The target is 5-formyltetrahydrofolate cyclo-ligase from Oligoflexus.

Target sequence: MHKATLRKQLLQKRLAMPESEWCDKSQKLVQQLLTWMKGQTFDHYILYRSFRREPSLEQLAALLPVQATYYPRIQGQSMDFYSSSGAFVTNRFGLEEPEPHPAHQLLTFSPKTLLIIPALAYDHRCFRLGYGGGFFDRFLAHHKVTTLGVCFEAFLVNELPTEPHDHPVQSVSTDSRFLTAPP

Starting nanobody (numbered sequentially along the chain): QVQLQESGGGLVQAGGSLRLSCAASERISRFVTVGWFRQGPGKEREFAAAILTLVGKTYYADSVKGRFTISRDNDKNTVYLQMNSLKPDDTAVYYCAAGRRNVNLENLDPSDYAYWGQGTQVTVSS

The two are predicted to dock like this:
């Protein structure tokens, strides 16, 4: 199936999810993340604001240090990250982004940086089907961070179409289970 | 859609106790935060207490700390405010509030809560 057709089908399916189901499954996913994070140390957490029924991470964000929690902002073809201590604005697509204050920008990245990546789907190999902009792929080409993909269980598929330059995330959590990318 | 209904307000003498209840029309686990705000005569609405629904961590305004206790009963979809050692300055309309977004717990602002009850009057006589 062509990626563009698959994206459209999966987005329609996700948008049809009732709000109560979205909230309940988001809570279960956050509980999975908290269990996985137990006993690990990260210097910085990069989250996202939910857009078009992505799993909500608001319950996780409430438990993290504000100064260590960052959110993406699109800058041309790249992605910058700013602390959650600043103000948020809604961009032209309806996505909430942090204001680009230089004092709040995350400039250093390492395996002690946790990047939580939403997608329309993940597969059992931990490949993702994103929205087609390539922003995470470009960021990950230049930075080594700890990656964790998230989606609802209904959007964990057997195998996604992939291209030679696509890279899996290290692990995926759904509202039901946790997967690690095969070696 | 979401409804919050307060109860348990009334008239009480200084030094007395009251327990407020906030019944939600859905599971309280679907909110990030549930809390209580109050508005005294001629005053602005102010934060009193809040609970993070996932882990049960609680927060209190300095003016009520040690005297008020927020708690929850998930099976009844209800959040409680136990108010002890009441003072005349505690006289206010008490509002239950809830939100689905992470709120700034260092600056607890009413505008960060999307859902509100109608309020229940608490009057503390001397």
């Amino acid at each position: 199936m062509h990626k563009a057709t698959l994206r459209k089908q999966l987005l329609q399916k996700r948008l049809a999810m009732p709000e109560s189901e979205w909230c309940d499954k988001s809570q279960k996913l956050v509980q999975q993340l908290l269990t996985w994070m137990k006993g690990q140390t990260f210097d910085h957490y990069i989250l996202y604001r939910s857009f078009r029924r992505e799993p909500s991470l608001e319950q996780l964000a409430a438990l993290l240090p504000v100064q260590a929690t960052y959110y993406p902002r699109i800058q041309g073809q790249s992605m910058d990250f700013y602390s959650s201590s600043g103000a948020f604005v809604t961009n032209r697509f309806g996505l909430e982004e942090p204001e680009p204050h230089p004092a709040h920008q995350l400039l250093t990245f390492s395996p002690k940086t946790l990047l939580i990546i939403p997608a329309l789907a993940y597969d059992h190999r931990c490949f993702r089907l994103g929205y087609g902009g390539g922003f995470f792929d470009r960021f990950l080409a230049h930075h080594k961070v700890t990656t964790l993909g998230v989606c609802f269980e209904a959007f964990l598929v057997n195998e996604l179409p992939t291209e030679p330059h696509d890279h899996p995330v290290q692990s995926v959590s759904t509202d039901s289970r946790f997967l690690t990318a095969p070696p | 859609q979401v409804q919050l209904q307060e109860s348990g307000g009334g008239l009480v003498q200084a030094g007395g106790s009251l327990r407020l209840s906030c019944a939600a029309s859905e599971r309280i686990s679907r909110f990030v935060t549930v809390g209580w705000f109050r508005q005294g005569p001629g005053k602005e609405r102010e934060f009193a207490a809040a609970i993070l629904t996932l882990v049960g961590k609680t927060y209190y305004a300095d003016s009520v700390k040690g005297r008020f206790t927020i708690s929850r009963d998930n099976d009844k979809n209800t959040v409680y405010l136990q108010m002890n050692s009441l003072k005349p300055d505690d006289t206010a309309v008490y509002y239950c509030a809830a939100g689905r977004r992470n709120v700034n717990l260092e600056n607890l602002d009413p505008s960060d809560y999307a859902y509100w009850g109608q309020g229940t009057q608490v009057t503390v006589s001397s």

All structures and binding effects here are predicted by computation, and none has been measured.

The first mutant of the nanobody is p.Arg30Tyr/p.Val32Leu/p.Val55Tyr/p.Arg101Asn. In CDR1, Arg30 lies against target Cys23 and forms a salt bridge with Asp24, while Val32 touches target Glu58 and Gln59. CDR2's Val55 rests on target Leu63, and CDR3's Arg101 pairs with target Glu96 near the like-charged Arg49. The mutant scores far below the starting design, which remains the incumbent. No reliable pose emerges; lost charge pairs and added bulk are both plausible causes.

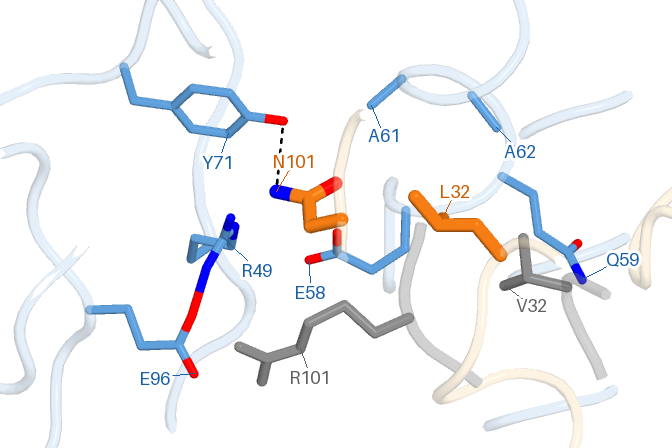
Edits p.Val32Leu/p.Arg101Asn near target Glu58, Gln59 and Glu96, with old side chains gray, new ones orange and target residues blue. Each close-up shows one of several predicted models, with close polar atoms joined by dashes; the discussion ignores those that don't recur across predictions.

Next, p.Ser29Asn/p.Arg101Gln changes Arg101 along with CDR1's Ser29, which hydrogen-bonds to target Gln27 and, through backbone, to Gln59. The calculation strongly disfavors the pair. The binder cannot be placed with confidence, perhaps because neutral glutamine cannot replace the salt bridge to target Glu96.

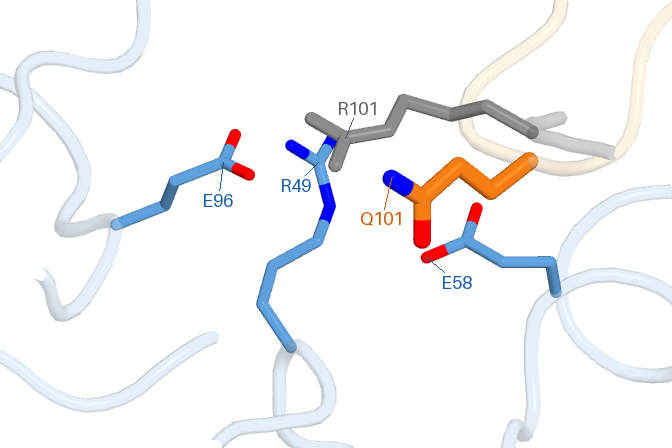
Edit p.Arg101Gln, overlaid on the earlier pose, with target Arg49, Glu58 and Glu96.

Mutant p.Arg30Tyr/p.Tyr113Phe replaces the arginine paired with target Asp24 and a CDR3 tyrosine that has no steady target contact. It is predicted to bind more tightly and becomes the incumbent. Tyr30 lies across target Ser20, Cys23 and Asp24 and hydrogen-bonds to Asp24. Elsewhere, binder Asn102 gains a hydrogen bond to the backbone of target Ala62, and binder Arg100 leaves target Cys23. A ring covering the helix while keeping a polar link is the likely benefit, though Phe113, still without contact, could help indirectly.

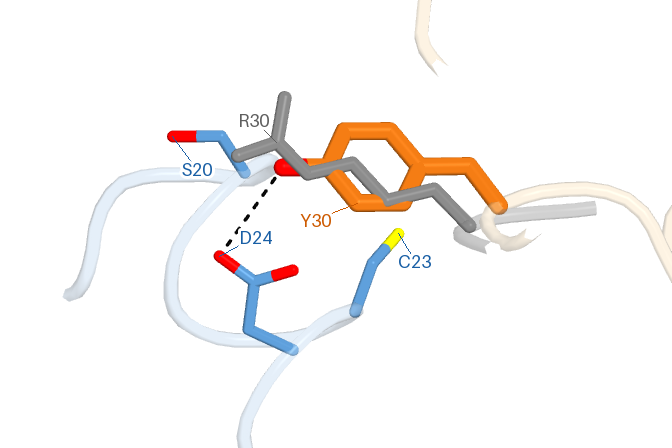
Edit p.Arg30Tyr beside target Ser20, Cys23 and Asp24.

In p.Phe31Met/p.Leu52Met/p.Val55Ile/p.Arg101Ile, the outgoing residues are Phe31, with a backbone hydrogen bond to target Gln59; Leu52 and Val55, on target Ala62 and Leu63; and Arg101, paired with target Glu96. This combination is predicted to be very damaging. It yields no dependable pose. Putting a hydrocarbon among charged target residues looks like the harshest change, but it is not tested alone.

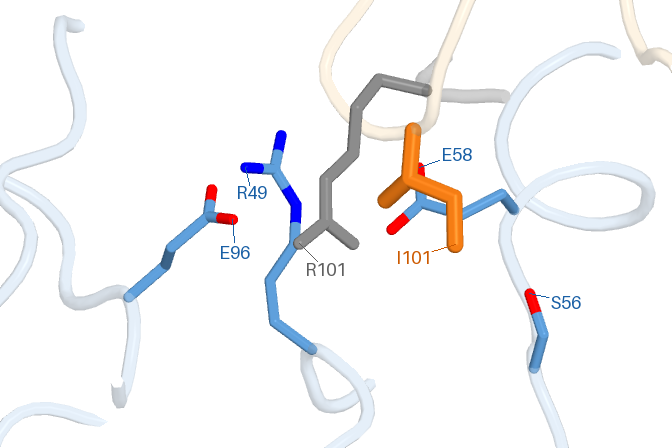
Edit p.Arg101Ile, overlaid on the earlier pose, near target Arg49, Glu58 and Glu96.

The single edit p.Asn102Ser shortens a CDR3 residue that sits on target Ala61 and Ala62, with backbone-mediated hydrogen bonds to Glu58 and Ala62. It is expected to enhance affinity and is carried forward. Ser102 gives up the bond to Ala62 but keeps the other contacts and adds a hydrogen bond to Glu58. A small hydroxyl probably suits this spot, reaching the carboxylate without crowding the alanines.

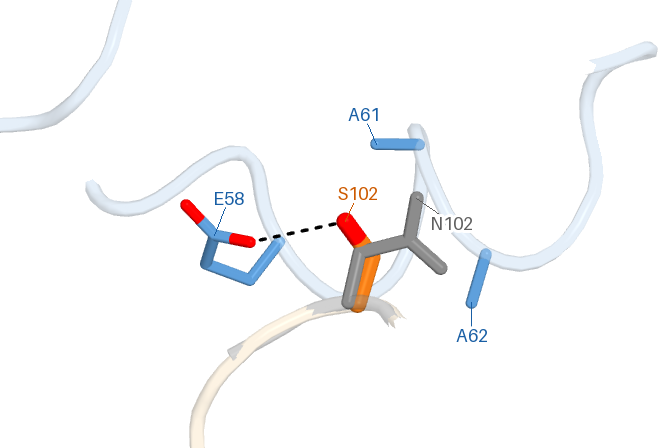
Edit p.Asn102Ser with target Glu58, Ala61 and Ala62.

With p.Arg100Phe/p.Arg101Tyr, aromatics replace neighboring CDR3 arginines. Arg100 pairs with target Glu19, and Arg101 now bridges target Glu58 and Glu96 while lying against Arg49. The mutant falls far below the incumbent in score. Its pose is uncertain, plausibly because neither ring offers these glutamates a countercharge.

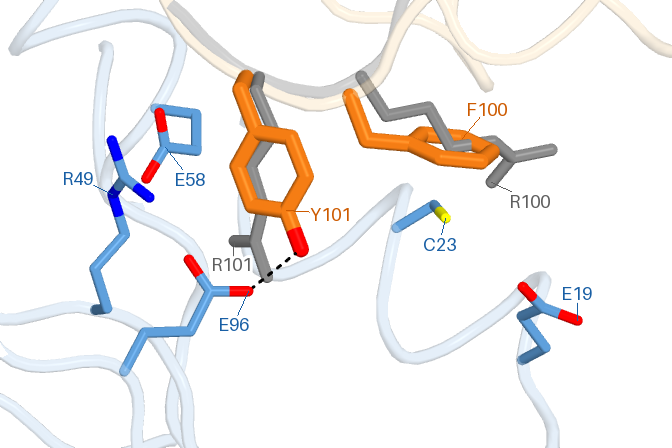
Edits p.Arg100Phe/p.Arg101Tyr near target Glu19, Arg49, Glu58 and Glu96.

Edit p.Leu54Val trims a CDR2 leucine nestled among target Gln27, Val30, Gln31 and Gln59. Much weaker binding is predicted. Val54 touches only target Gln59 and Leu63, and a regained hydrogen bond from binder Ser29 to target Gln27 does not compensate. Valine seems too short to reach the helix carrying Val30.

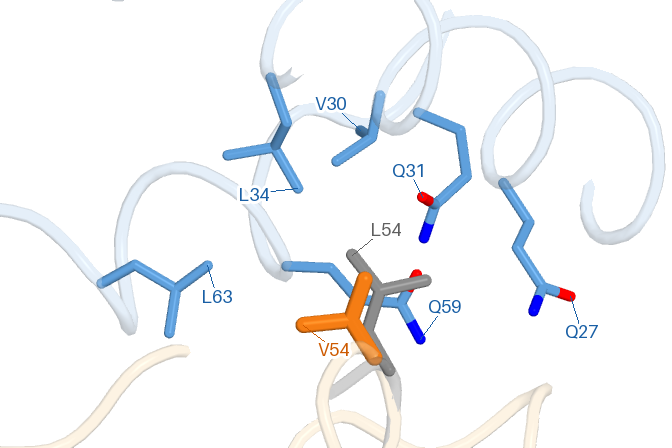
Edit p.Leu54Val among target Gln27, Val30, Gln31, Gln59 and Leu63.

Now p.Phe31Leu is tried alone, at the CDR1 residue with a backbone hydrogen bond to target Gln59. It scores about level with the incumbent and is not kept. Leu31 makes the same bond, suggesting that the ring matters little.

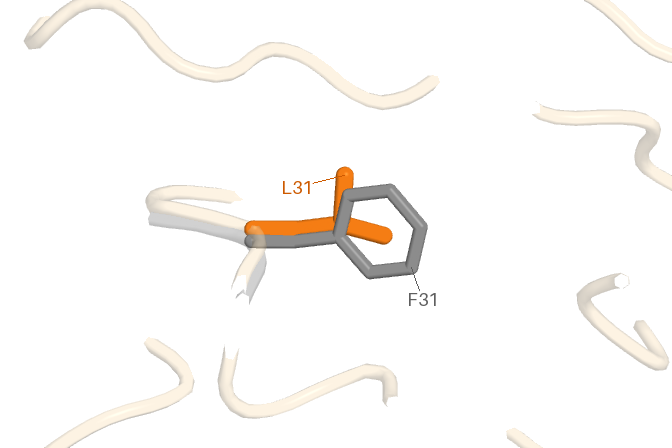
Edit p.Phe31Leu, with no target residue close enough to draw.

Mutant p.Val32Ile/p.Leu54Phe/p.Arg101Leu/p.Ser102Asn alters Val32, Arg101 and Ser102, which all touch target Glu58, plus Leu54 beside target Val30. It is expected to reduce affinity sharply. No trustworthy pose is found, so the blame cannot be divided among added bulk, lost charge and the return to asparagine.

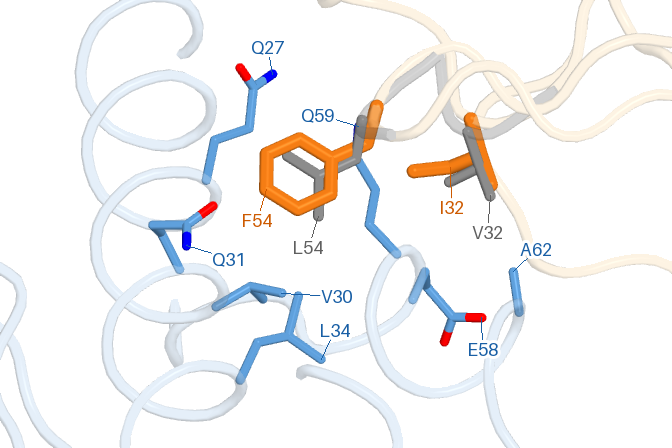
Edits p.Val32Ile/p.Leu54Phe near target Val30, Gln31, Glu58 and Gln59.

Edit p.Leu108Ile concerns a CDR3 residue with no lasting target contact. It is predicted to be tolerated, with no clear gain, and the incumbent stays. Ile108 also stays off the target, which probably explains the indifference.

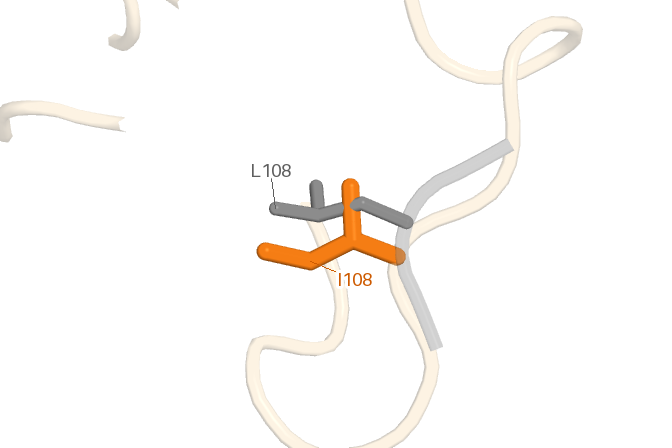
Edit p.Leu108Ile, with no target residue within drawing range.

The next mutant, p.Val32Ser/p.Leu54Thr/p.Val55Met/p.Ser102Tyr, changes the nonpolar residues resting on target Gln59, Val30 and Leu63, and the serine bonded to target Glu58. It is heavily disfavored by the calculation. Without a credible pose, one can only suspect that smaller polar residues at binder positions 32 and 54 weaken packing, or that tyrosine crowds position 102.

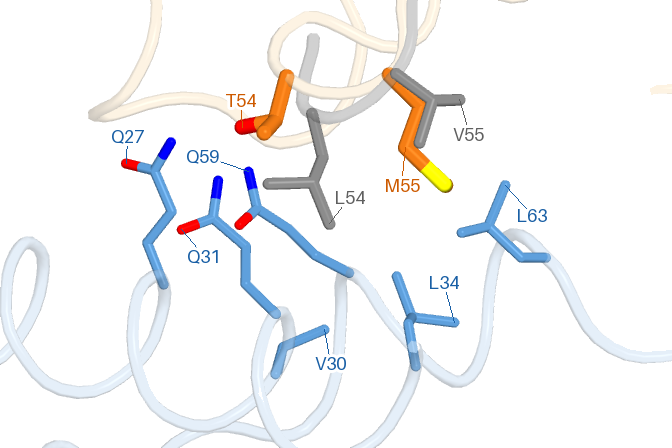
Edits p.Leu54Thr/p.Val55Met, overlaid on the earlier pose, near target Val30, Gln59 and Leu63.

In p.Phe31Leu/p.Gly99Thr/p.Arg100Lys/p.Leu108Ile, Phe31 has its backbone bond to target Gln59 and Arg100 its salt bridge to target Glu19, while Gly99 and Leu108 have no steady contacts. The set is predicted to be advantageous, and all of it enters the incumbent. Lys100 keeps the salt bridge, Leu31 only grazes Gln59, and Thr99 and Ile108 remain off the target. Binder Ser29 gains a backbone hydrogen bond to target Gln27. The edits at 31 and 108 were each neutral alone, hinting at Thr99, Lys100 or a joint effect, but the contacts offer no clear explanation.

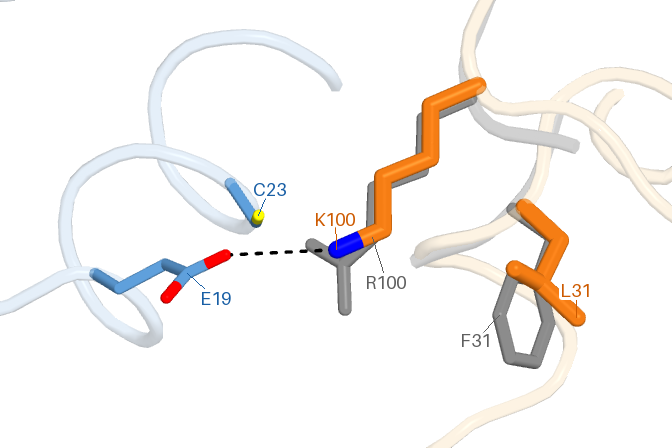
Edits p.Phe31Leu/p.Arg100Lys, shown with target Glu19 and Cys23.

Then comes p.Tyr30Gln/p.Asn104Asp. Tyr30 covers target Ser20 and Cys23 and hydrogen-bonds to Asp24, and CDR3's Asn104 touches target Val66. The mutant is predicted to bind much more weakly. Gln30 retains only Cys23, while Asp104 still meets Val66 and binder Leu31 recovers the backbone bond to target Gln59. Losing the tyrosine's contacts is a likely cost, though a new negative charge beside a valine may also hurt.

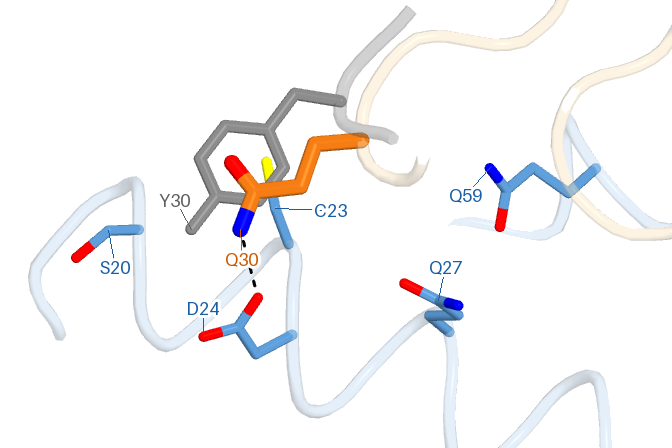
Edit p.Tyr30Gln near target Ser20, Cys23 and Asp24.

Edit p.Leu54Arg puts a long, charged side chain where leucine now touches target Val30 and Gln59. It scores far below the incumbent, and no convincing pose results. Taken with the valine result, this suggests the site needs both leucine's reach and its nonpolar character.

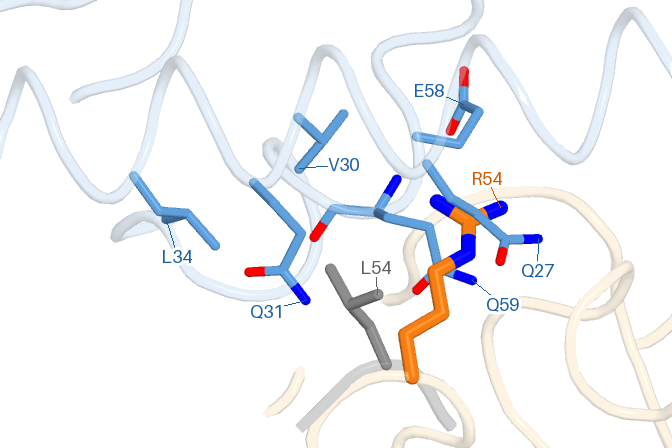
Edit p.Leu54Arg, overlaid on the earlier pose, near target Val30, Gln31 and Gln59.

Edit p.Ser29Asn returns by itself, at a serine with backbone hydrogen bonds to target Gln27 and Gln59. Predicted affinity is essentially unchanged, so serine stays. Asn29 leans on and hydrogen-bonds to Gln27 and keeps the Gln59 bond. That tolerance points to p.Arg101Gln as the problem in the second mutant, although the background has since changed.

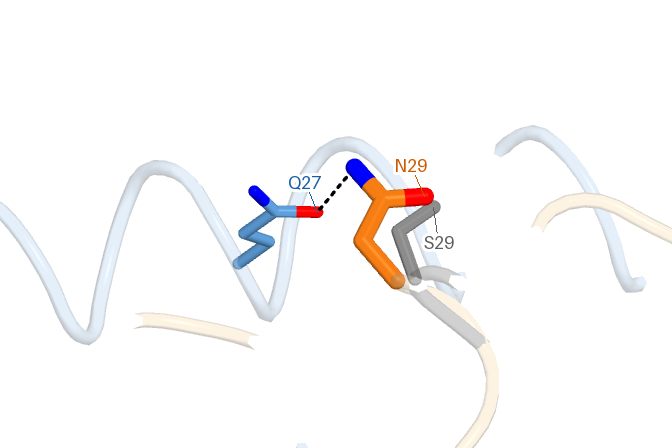
Edit p.Ser29Asn beside target Gln27.

Mutant p.Tyr30Asn/p.Leu54Thr shrinks the tyrosine on target Ser20, Cys23 and Asp24 and the leucine on target Val30 and Gln59. A large loss of affinity is expected. Asn30 touches only Cys23, and Thr54 hydrogen-bonds to Gln59 but misses Val30. The new polar bond apparently cannot repay what is lost at the two sites.

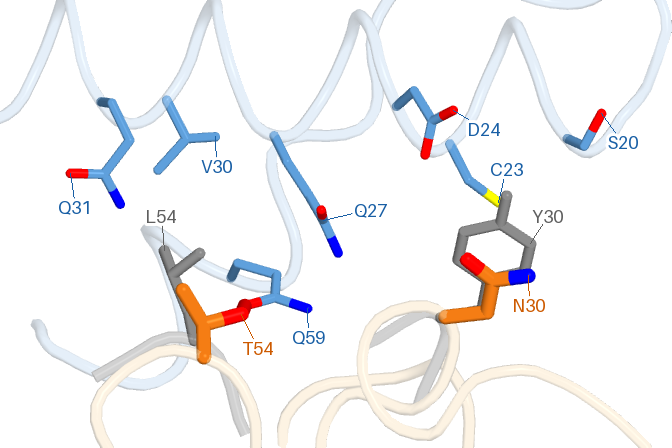
Edits p.Tyr30Asn/p.Leu54Thr near target Cys23, Asp24, Val30 and Gln59.

In p.Tyr30Trp/p.Thr53Tyr/p.Lys100Leu/p.Ser102Tyr, the old residues all make polar links to the target: Tyr30 to Asp24, CDR2's Thr53 to Gln59, Lys100 to Glu19 and Ser102 to Glu58. The calculation strongly disfavors this mutant. Trp30 covers the same helix without the hydrogen bond, Tyr53 has no steady contact, and Leu100 rests on target Cys23. Tyr102 touches target Ala62 but keeps only the backbone bond to Glu58. Binder Val55 gains target Ala62, while Arg101 loses its links to target Glu58 and Arg49, and Asn104 leaves target Val66. Extra bulk seems a poor trade for so much polar pairing.

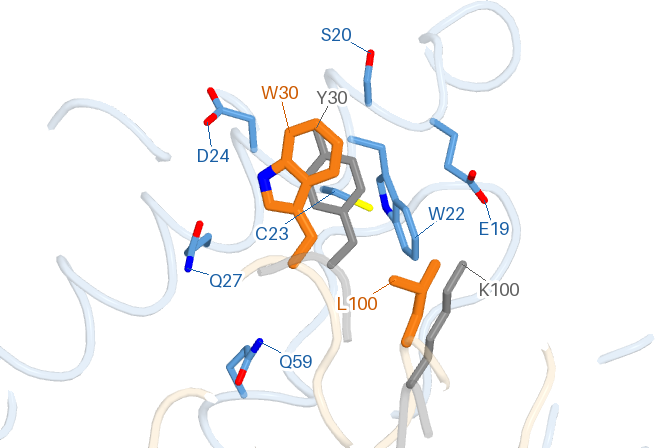
Edits p.Tyr30Trp/p.Lys100Leu near target Glu19, Ser20, Cys23 and Asp24.

The best design overall is therefore p.Arg30Tyr/p.Phe31Leu/p.Gly99Thr/p.Arg100Lys/p.Asn102Ser/p.Leu108Ile/p.Tyr113Phe, which scores far above the start and has a confidently predicted interface.

Its sequence: QVQLQESGGGLVQAGGSLRLSCAASERISYLVTVGWFRQGPGKEREFAAAILTLVGKTYYADSVKGRFTISRDNDKNTVYLQMNSLKPDDTAVYYCAATKRSVNLENIDPSDFAYWGQGTQVTVSS

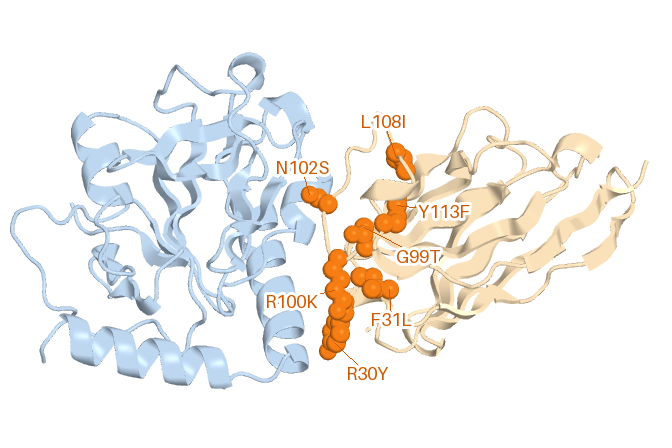
The final complex, with the target pale blue, the binder pale orange and side chains that differ from the start as orange spheres.

Against this target, the predictions favor a binder that answers its acidic residues and fits closely against its helices. In CDR3, that means lysine or arginine at 100 for target Glu19, Arg101 for target Glu58 and Glu96, and a small serine at 102 to bond with Glu58. In CDR1, Tyr30 combines helix coverage with a hydrogen bond to target Asp24, which binder Arg27 also pairs with in the final model. In CDR2, Leu54 supplies nonpolar reach to target Val30. Binder Val32, Leu52, Thr53 and Val55 complete the contact with target Glu58, Gln59, Ala62 and Leu63, though none was edited alone. Positions 29, 31 and 108 accept the conservative changes tried.

The calculations argue most directly against shortening or charging Leu54. On evidence from combined edits, they also disfavor removing the positive charges at 100 and 101, putting smaller amides at 30, and placing large rings at 53 or 102.